The starting design was a 71-residue minibinder modelled against a nuclear transport factor 2 family protein from Deferribacterales. Its interface and every effect on binding described here were computed rather than measured.

Target: MMTPKQIIEHRARLYTEKNGGGVYDLYSENSDLKRFFTDIESFCVRFSEITGESSHAGLNIVKELVKGKLAEVTFIEYFSKEDKILSFFSRSRLILEEGRWRILREEREMSIK

Starting binder: ELVTEEEFEVYYDLARVAGFASLANRSRRVTVRVTFEDPDGVPETRTARFRGGDIFDDDFKEELRRALFAQ

Modelled complex:
């Protein structure tokens, strides 16, 4: 259905909409996120707490690699708060489960100059 | 002093967003790299790595400050 790249693009829209439940549903049951947040309600509370003072400010997909049921998307994602916009160089690893790409784990690097 | 307290608070909040997005149970998944530019020549780079779950630890804010912004 959605490609790995489209999953990341969709998550960016869900961040913009402050839709924590939608974000939670993009993750594999075996993801680091769902192992930490075992229920959607606790995730949504923290999602609102942490992201409510910032705004999603942009997304630039750099690369998509797909090997069988595994994928990696490399992207730059922008978040802003007050008068600062910071970029996050990110890699997400996804797995194809039951006909859907699901996020397993992610790494990010924030640079400040 | 490398950054103002106001600037640090913003960077801290955005590091929490990055950590929250990058939750991991085993290894460091978020890198914050700060480059302090010196007009006379040599930039200084400092790096902190942490797991997304670390953002919920009581001492995370001060550990971030110490790793990246302390003199």
């Amino acid at each position: 259905m959605m490609t790995p790249k489209q999953i990341i693009e969709h998550r960016a829209r869900l961040y913009t909409e402050k839709n924590g439940g939608g974000v939670y549903d993009l993750y594999s049951e075996n993801s680091d996120l769902k192992r930490f947040f075992t229920d959607i309600e606790s995730f949504c509370v923290r999602f609102s707490e942490i992201t409510g003072e910032s705004s999603h400010a942009g997304l630039n997909i750099v690369k998509e690699l797909v090997k069988g049921k595994l994928a990696e998307v490399t992207f730059i994602e922008y978040f802003s708060k007050e008068d600062k916009i910071l970029s996050f160089f990110s890699r997400s690893r996804l797995i194809l489960e039951e006909g859907r790409w699901r996020i397993l784990r992610e790494e990010r690097e924030m640079s400040i100059k | 002093e490398l950054v103002t307290e106001e600037e640090f608070e913003v960077y801290y909040d955005l590091a929490r967003v990055a950590g929250f997005a990058s939750l991991a149970n085993r290894s460091r998944r978020v890198t914050v790299r700060v480059t302090f530019e010196d007009p006379d020549g040599v930039p200084e780079t400092r790096t902190a790595r942490f797991r997304g779950g670390d953002i919920f630890d009581d001492d995370f804010k001060e550990e971030l400050r110490r790793a990246l912004f302390a003199q």

The binder's first helix lay across the target, with Leu14 against target Phe79, Lys81 and Leu86, and Phe20 among target Phe37, Phe43, Arg46, Phe47 and Ile50. Phe56, from the second helix, shared that largely aromatic patch. The binder's first strand made backbone hydrogen bonds to target Met110 and Ile112.

## Round 1

Binding after Phe20Leu/Asn25Ser/Val32Ile was predicted to be stronger. Leu20 kept target Phe43, Phe47 and Ile50 but gave up Phe37 and Arg46. Ile32 packed on target Met110, which valine had only grazed, and Ser25 made no lasting contact. Better hydrophobic fit at either site could explain the gain. All three changes were carried forward.

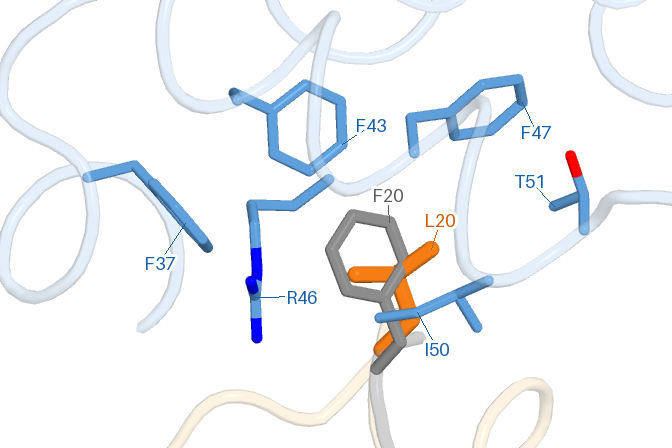
Phe20Leu near target Phe43, Phe47 and Ile50, with the old side chain gray, the new one orange and target residues blue. Here and below, any dashes link polar atoms that lie close in one sampled model; the discussion ignores those that don't recur across predictions.

## Round 2

The Leu20Phe/Ala24Leu variant lost predicted affinity against the best design so far. Phe20 regained target Phe37 and Arg46, and Leu24 reached target Leu33 and Phe43. Two larger side chains may have crowded the patch despite the added contacts.

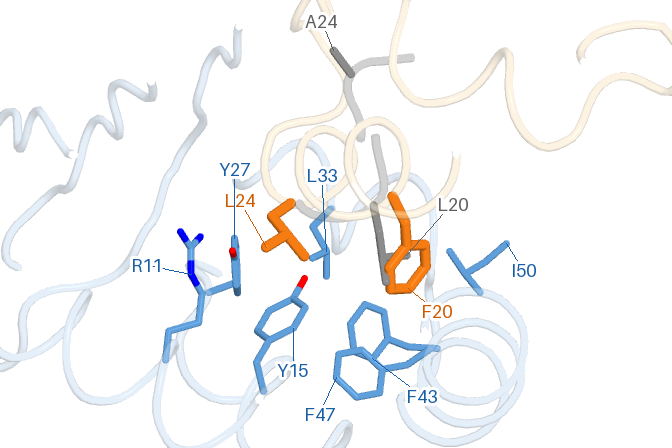
Leu20Phe/Ala24Leu near target Leu33, Phe43, Phe47 and Ile50.

## Round 3

Arg16Ala/Val17Leu/Ile32Leu likely made a far poorer binder, and no reliable pose emerged. Arg16 had formed a salt bridge with target Glu49, Val17 had sat against target Ile50 and Phe79, and Ile32 against Met110. This round alone could not assign the loss.

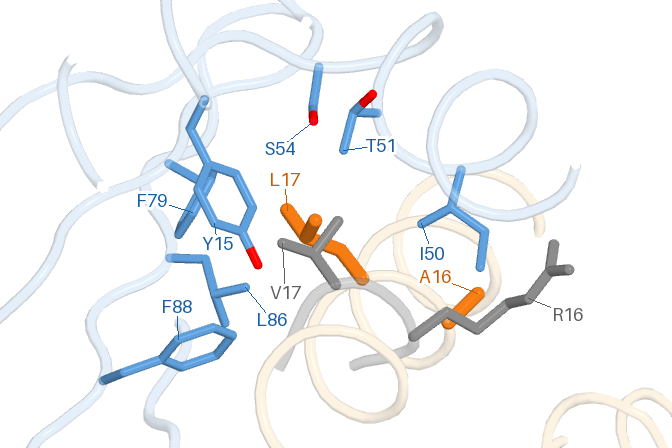
Val17Leu and Arg16Ala near target Ile50 and Phe79.

## Round 4

In predicted binding, the Leu14Gln/Leu23Arg variant was severely impaired, again without a dependable pose. Leu14 had rested on target Lys81 and Leu86, and Leu23 on target Leu33, Phe36 and Phe37. Polar or charged groups would probably be costly to bury there.

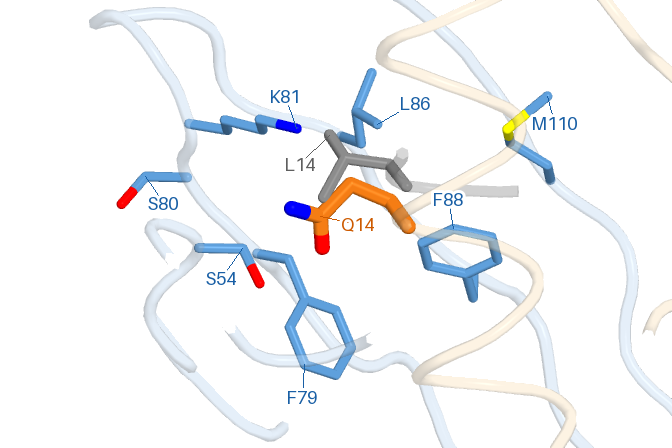
Leu14Gln near target Phe79, Lys81 and Leu86.

## Round 5

In the modelled complex, Leu20Tyr/Arg33Ala bound far less favorably. Tyr20 recovered the phenylalanine's contacts and hydrogen-bonded to the backbone of target Phe43 and Phe47. Ala33 preserved the strand pairing but lost the salt bridge to target Glu109. Either that loss or a buried hydroxyl could have been responsible.

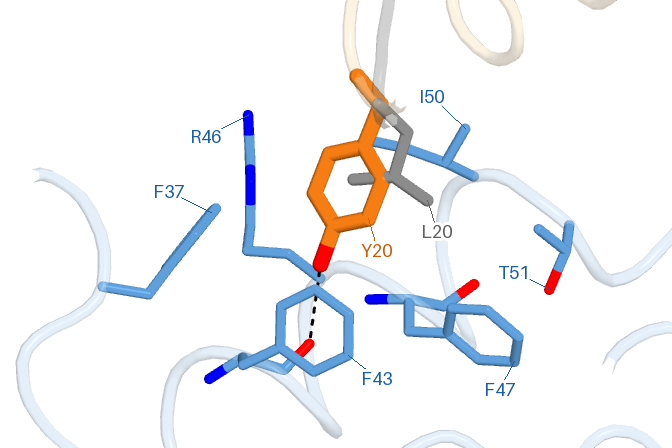
Leu20Tyr near target Phe37, Phe43 and Phe47.

## Round 6

Predicted binding after Ala18Gln/Leu23Ile/Arg29Asn was much weaker. Gln18 stayed on target Phe88 and added a hydrogen bond to Arg108, while Ile23 kept leucine's partners. Asn29 traded a salt bridge with target Asp32 for a backbone contact at Glu106 and removed a like-charge approach to Arg105. These mixed exchanges did not explain so large a drop.

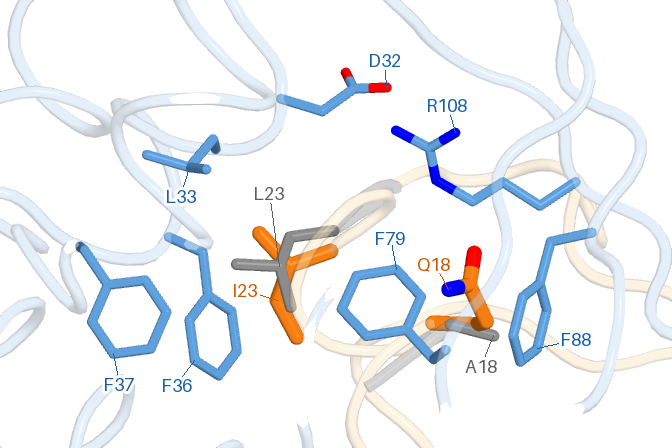
Leu23Ile and Ala18Gln near target Phe36, Phe37, Phe88 and Arg108.

## Round 7

The Ala15Leu/Ala24Gly/Phe56His variant lost affinity in the prediction. Leu15 reached target Met110, and Gly24 only brushed target Phe36. His56 hydrogen-bonded to target Arg46 but left Phe36 and Phe37, plausibly a poor trade for aromatic packing. The binder also shifted, losing the backbone bond between its Arg33 and target Ile112.

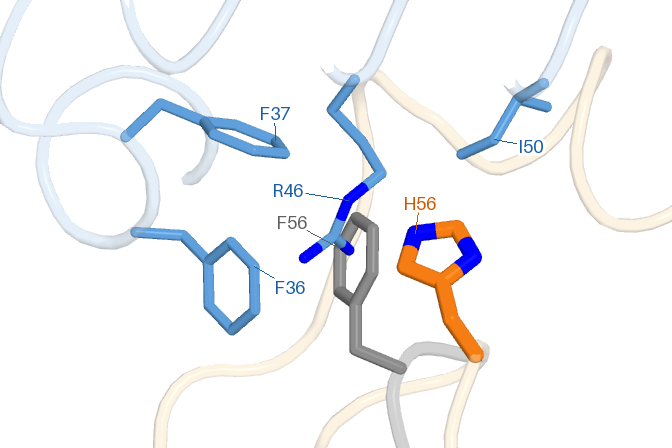
Phe56His near target Phe36, Phe37, Arg46 and Ile50.

## Round 8

Val10Arg/Leu14Met was likely a much poorer binder, with no credible placement. Val10 had lain against target Glu82 and Lys84, so arginine may have brought unwelcome charge near the lysine. Methionine, though hydrophobic, may have fitted target Leu86 less well than Leu14 did.

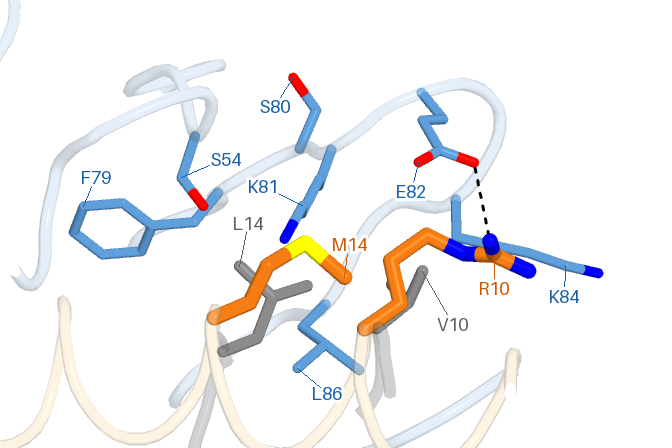
Leu14Met and Val10Arg near target Lys81, Glu82, Lys84 and Leu86.

## Round 9

Predicted binding was essentially unchanged in the Ala24Leu/Ile32Leu variant. Leu32 stayed on target Met110. Leu24 engaged target Leu33, Phe36 and Phe37, but the pose moved and binder Leu23 lost both phenylalanines. One leucine seemed simply to replace its neighbor, and the round 1 design remained the best so far.

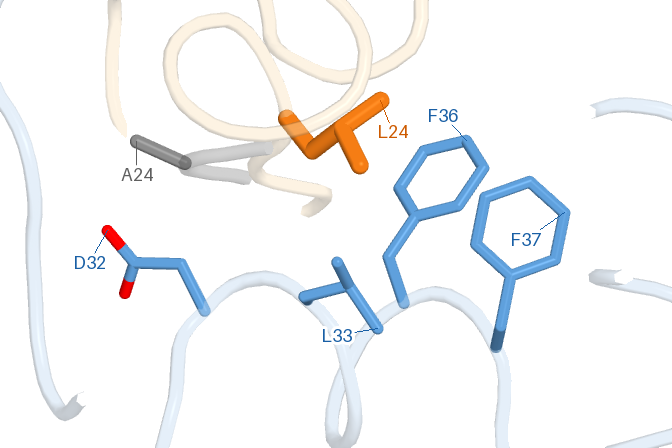
Ala24Leu near target Leu33, Phe36 and Phe37.

## Round 10

In the computed complex, Arg16Ala/Ile32Leu bound far more favorably, and both changes were kept. Ala16 retained target Ile50, giving up the Glu49 salt bridge but also a likely repulsion from target Arg46. Leu32 spread over target Met110, Ser111 and Ile112. Binder Ala24 and Ser25 gained contacts with target Glu106, although salt bridges to target Lys84 and Glu109 disappeared.

Neither change was tried alone. Round 3, however, differed only by Val17Leu, which pinned that failure on leucine, probably too bulky beside target Ile50 and Phe79.

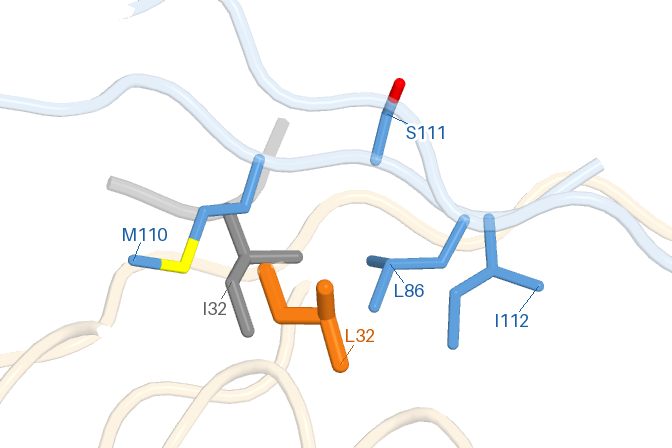
Ile32Leu near target Met110, Ser111 and Ile112.

## Round 11

Against the new best design, binding after Tyr11Leu/Leu14Thr/Ala24Lys was predicted to be far weaker, with no trustworthy pose. Tyr11 had covered target Lys84 and Ile112, and Leu14 had reached from Phe79 to Ile112, so smaller residues probably left gaps. Lysine may also have been too long for Ala24's place against target Tyr27, Leu33 and Glu106.

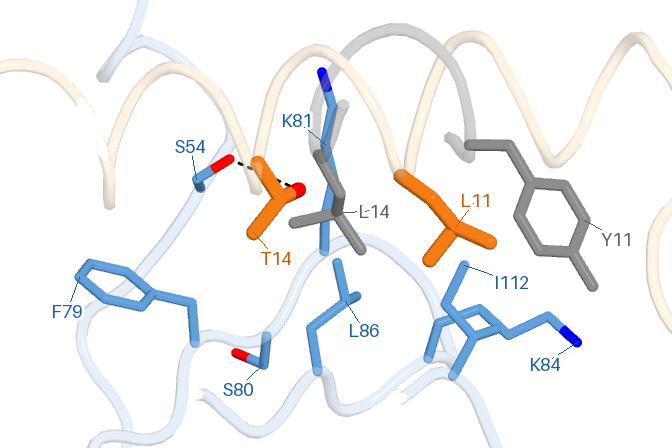
Leu14Thr and Tyr11Leu near target Phe79, Lys84, Leu86 and Ile112.

## Round 12

The Leu14Thr/Leu20Phe/Arg28Leu variant suffered a large predicted loss of affinity and could not be placed reliably. Leu20 had contacted target Phe37, Phe47 and Ile50, and Arg28 target Phe36. Every replacement of Leu14 had now accompanied a lost pose, suggesting that its shape mattered, though it was never changed alone.

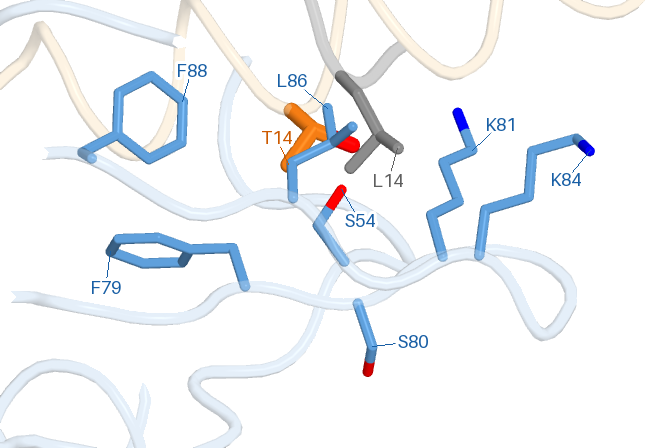
Leu14Thr near target Phe79, Lys81 and Leu86.

## Round 13

Ala21Glu/Ala24Leu/Ser27Asp likely made a far worse binder, and its position was uncertain. Ala21 had fitted against target Phe88 and Arg108, perhaps too closely to admit a carboxylate. Leucine may have disturbed Ala24's backbone bond to target Glu106, while Ser27 had had no lasting partner.

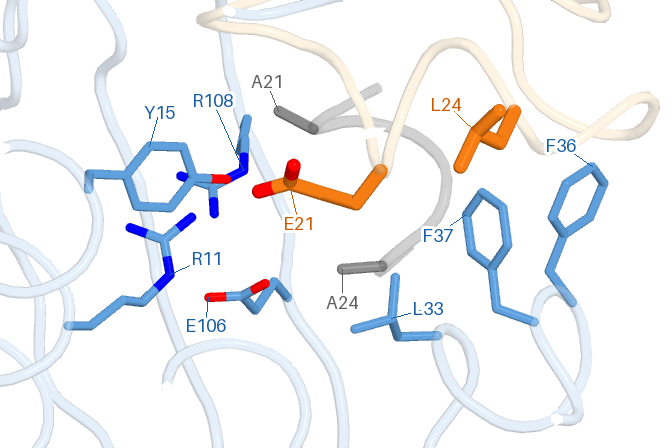
Ala21Glu/Ala24Leu laid onto the earlier design's pose, near target Leu33, Glu106 and Arg108.

## Round 14

In modelled binding, Asp13Pro/Ala21Glu was badly impaired, with no convincing pose. The changes removed Asp13's salt bridge to target Lys81 and again put glutamate where alanine had met target Phe88. Proline, lacking a backbone amide hydrogen, may also have bent the main binding helix.

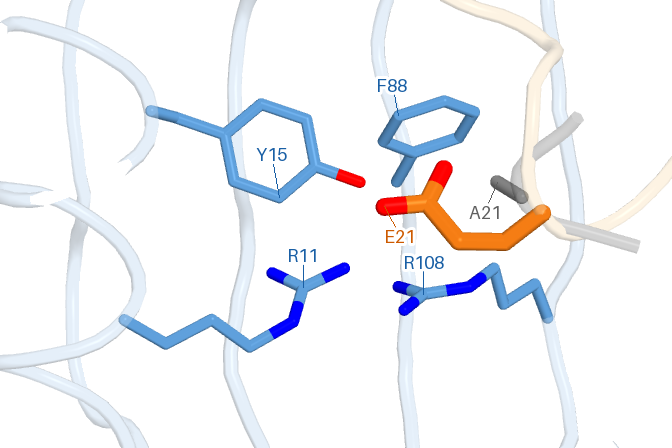
Ala21Glu laid onto the earlier design's pose, near target Phe88 and Arg108.

## Round 15

In the predicted complex, Arg26Gly/Gly53Leu/Ala70Ser bound much less favorably. Gly26 lost arginine's contacts with target Asp32 and Arg105, Leu53 packed on target Phe36, and Ser70 stayed clear. The pose shifted, taking binder Leu14 off target Lys84 and Ile112. A looser loop or added bulk at position 53 might have unseated it.

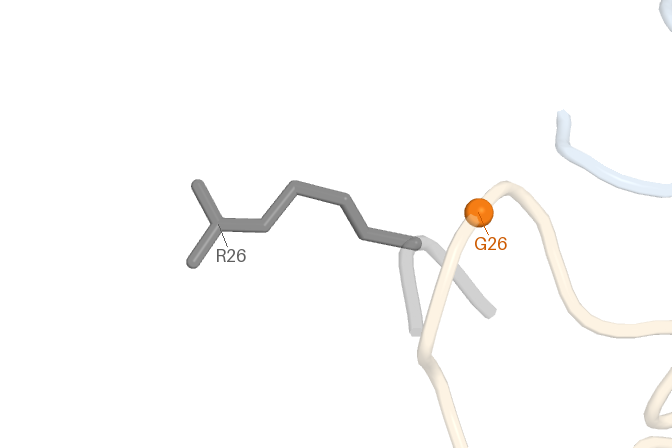
Arg26Gly with the old binder laid onto the new pose and no target residue close enough to draw.

## Round 16

Binding after Leu20Phe/Ala21Glu/Arg26Gly was expected to be far weaker, and no firm pose was found. The changes altered the binder's contacts with target Phe47, Phe88 and Arg105 at once. Each had appeared in an earlier losing variant, so none could be singled out.

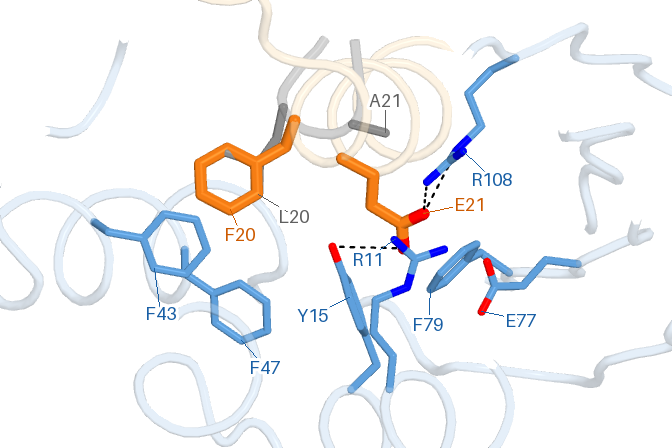
Leu20Phe and Ala21Glu near target Phe43, Phe47 and Arg108.

## What the target wants

The best design overall came from round 10 and carried Arg16Ala/Phe20Leu/Asn25Ser/Val32Leu relative to the start. It was predicted to bind far better, with a confidently modelled interface.

Final binder: ELVTEEEFEVYYDLAAVAGLASLASRSRRVTLRVTFEDPDGVPETRTARFRGGDIFDDDFKEELRRALFAQ

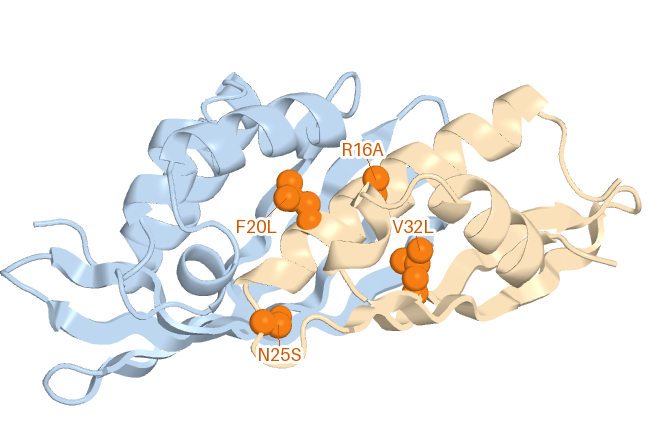
The final complex, with the target pale blue, the binder pale orange and side chains that differ from the start as orange spheres.

The predictions favored closely fitted hydrophobic side chains along the binder's first helix: Leu14 on target Phe79 and Leu86, Val17 against Ile50 and Phe79, and Leu20 and Leu23 on the patch of Phe36, Phe37 and Phe47, supported by binder Phe56. Alanine suited binder positions 16, 21 and 24. The binder's strand did best with Leu32 across target Met110 to Ile112 and its backbone pairing intact.

The clearest thing to avoid was leucine at binder position 17. Less certainly, because changes came in groups, the predictions disfavored replacing Leu14, aromatic rings at 20, glutamate at 21, glycine at 26 and proline within the helix. Extra hydrogen bonds or contacts did not by themselves improve predicted binding.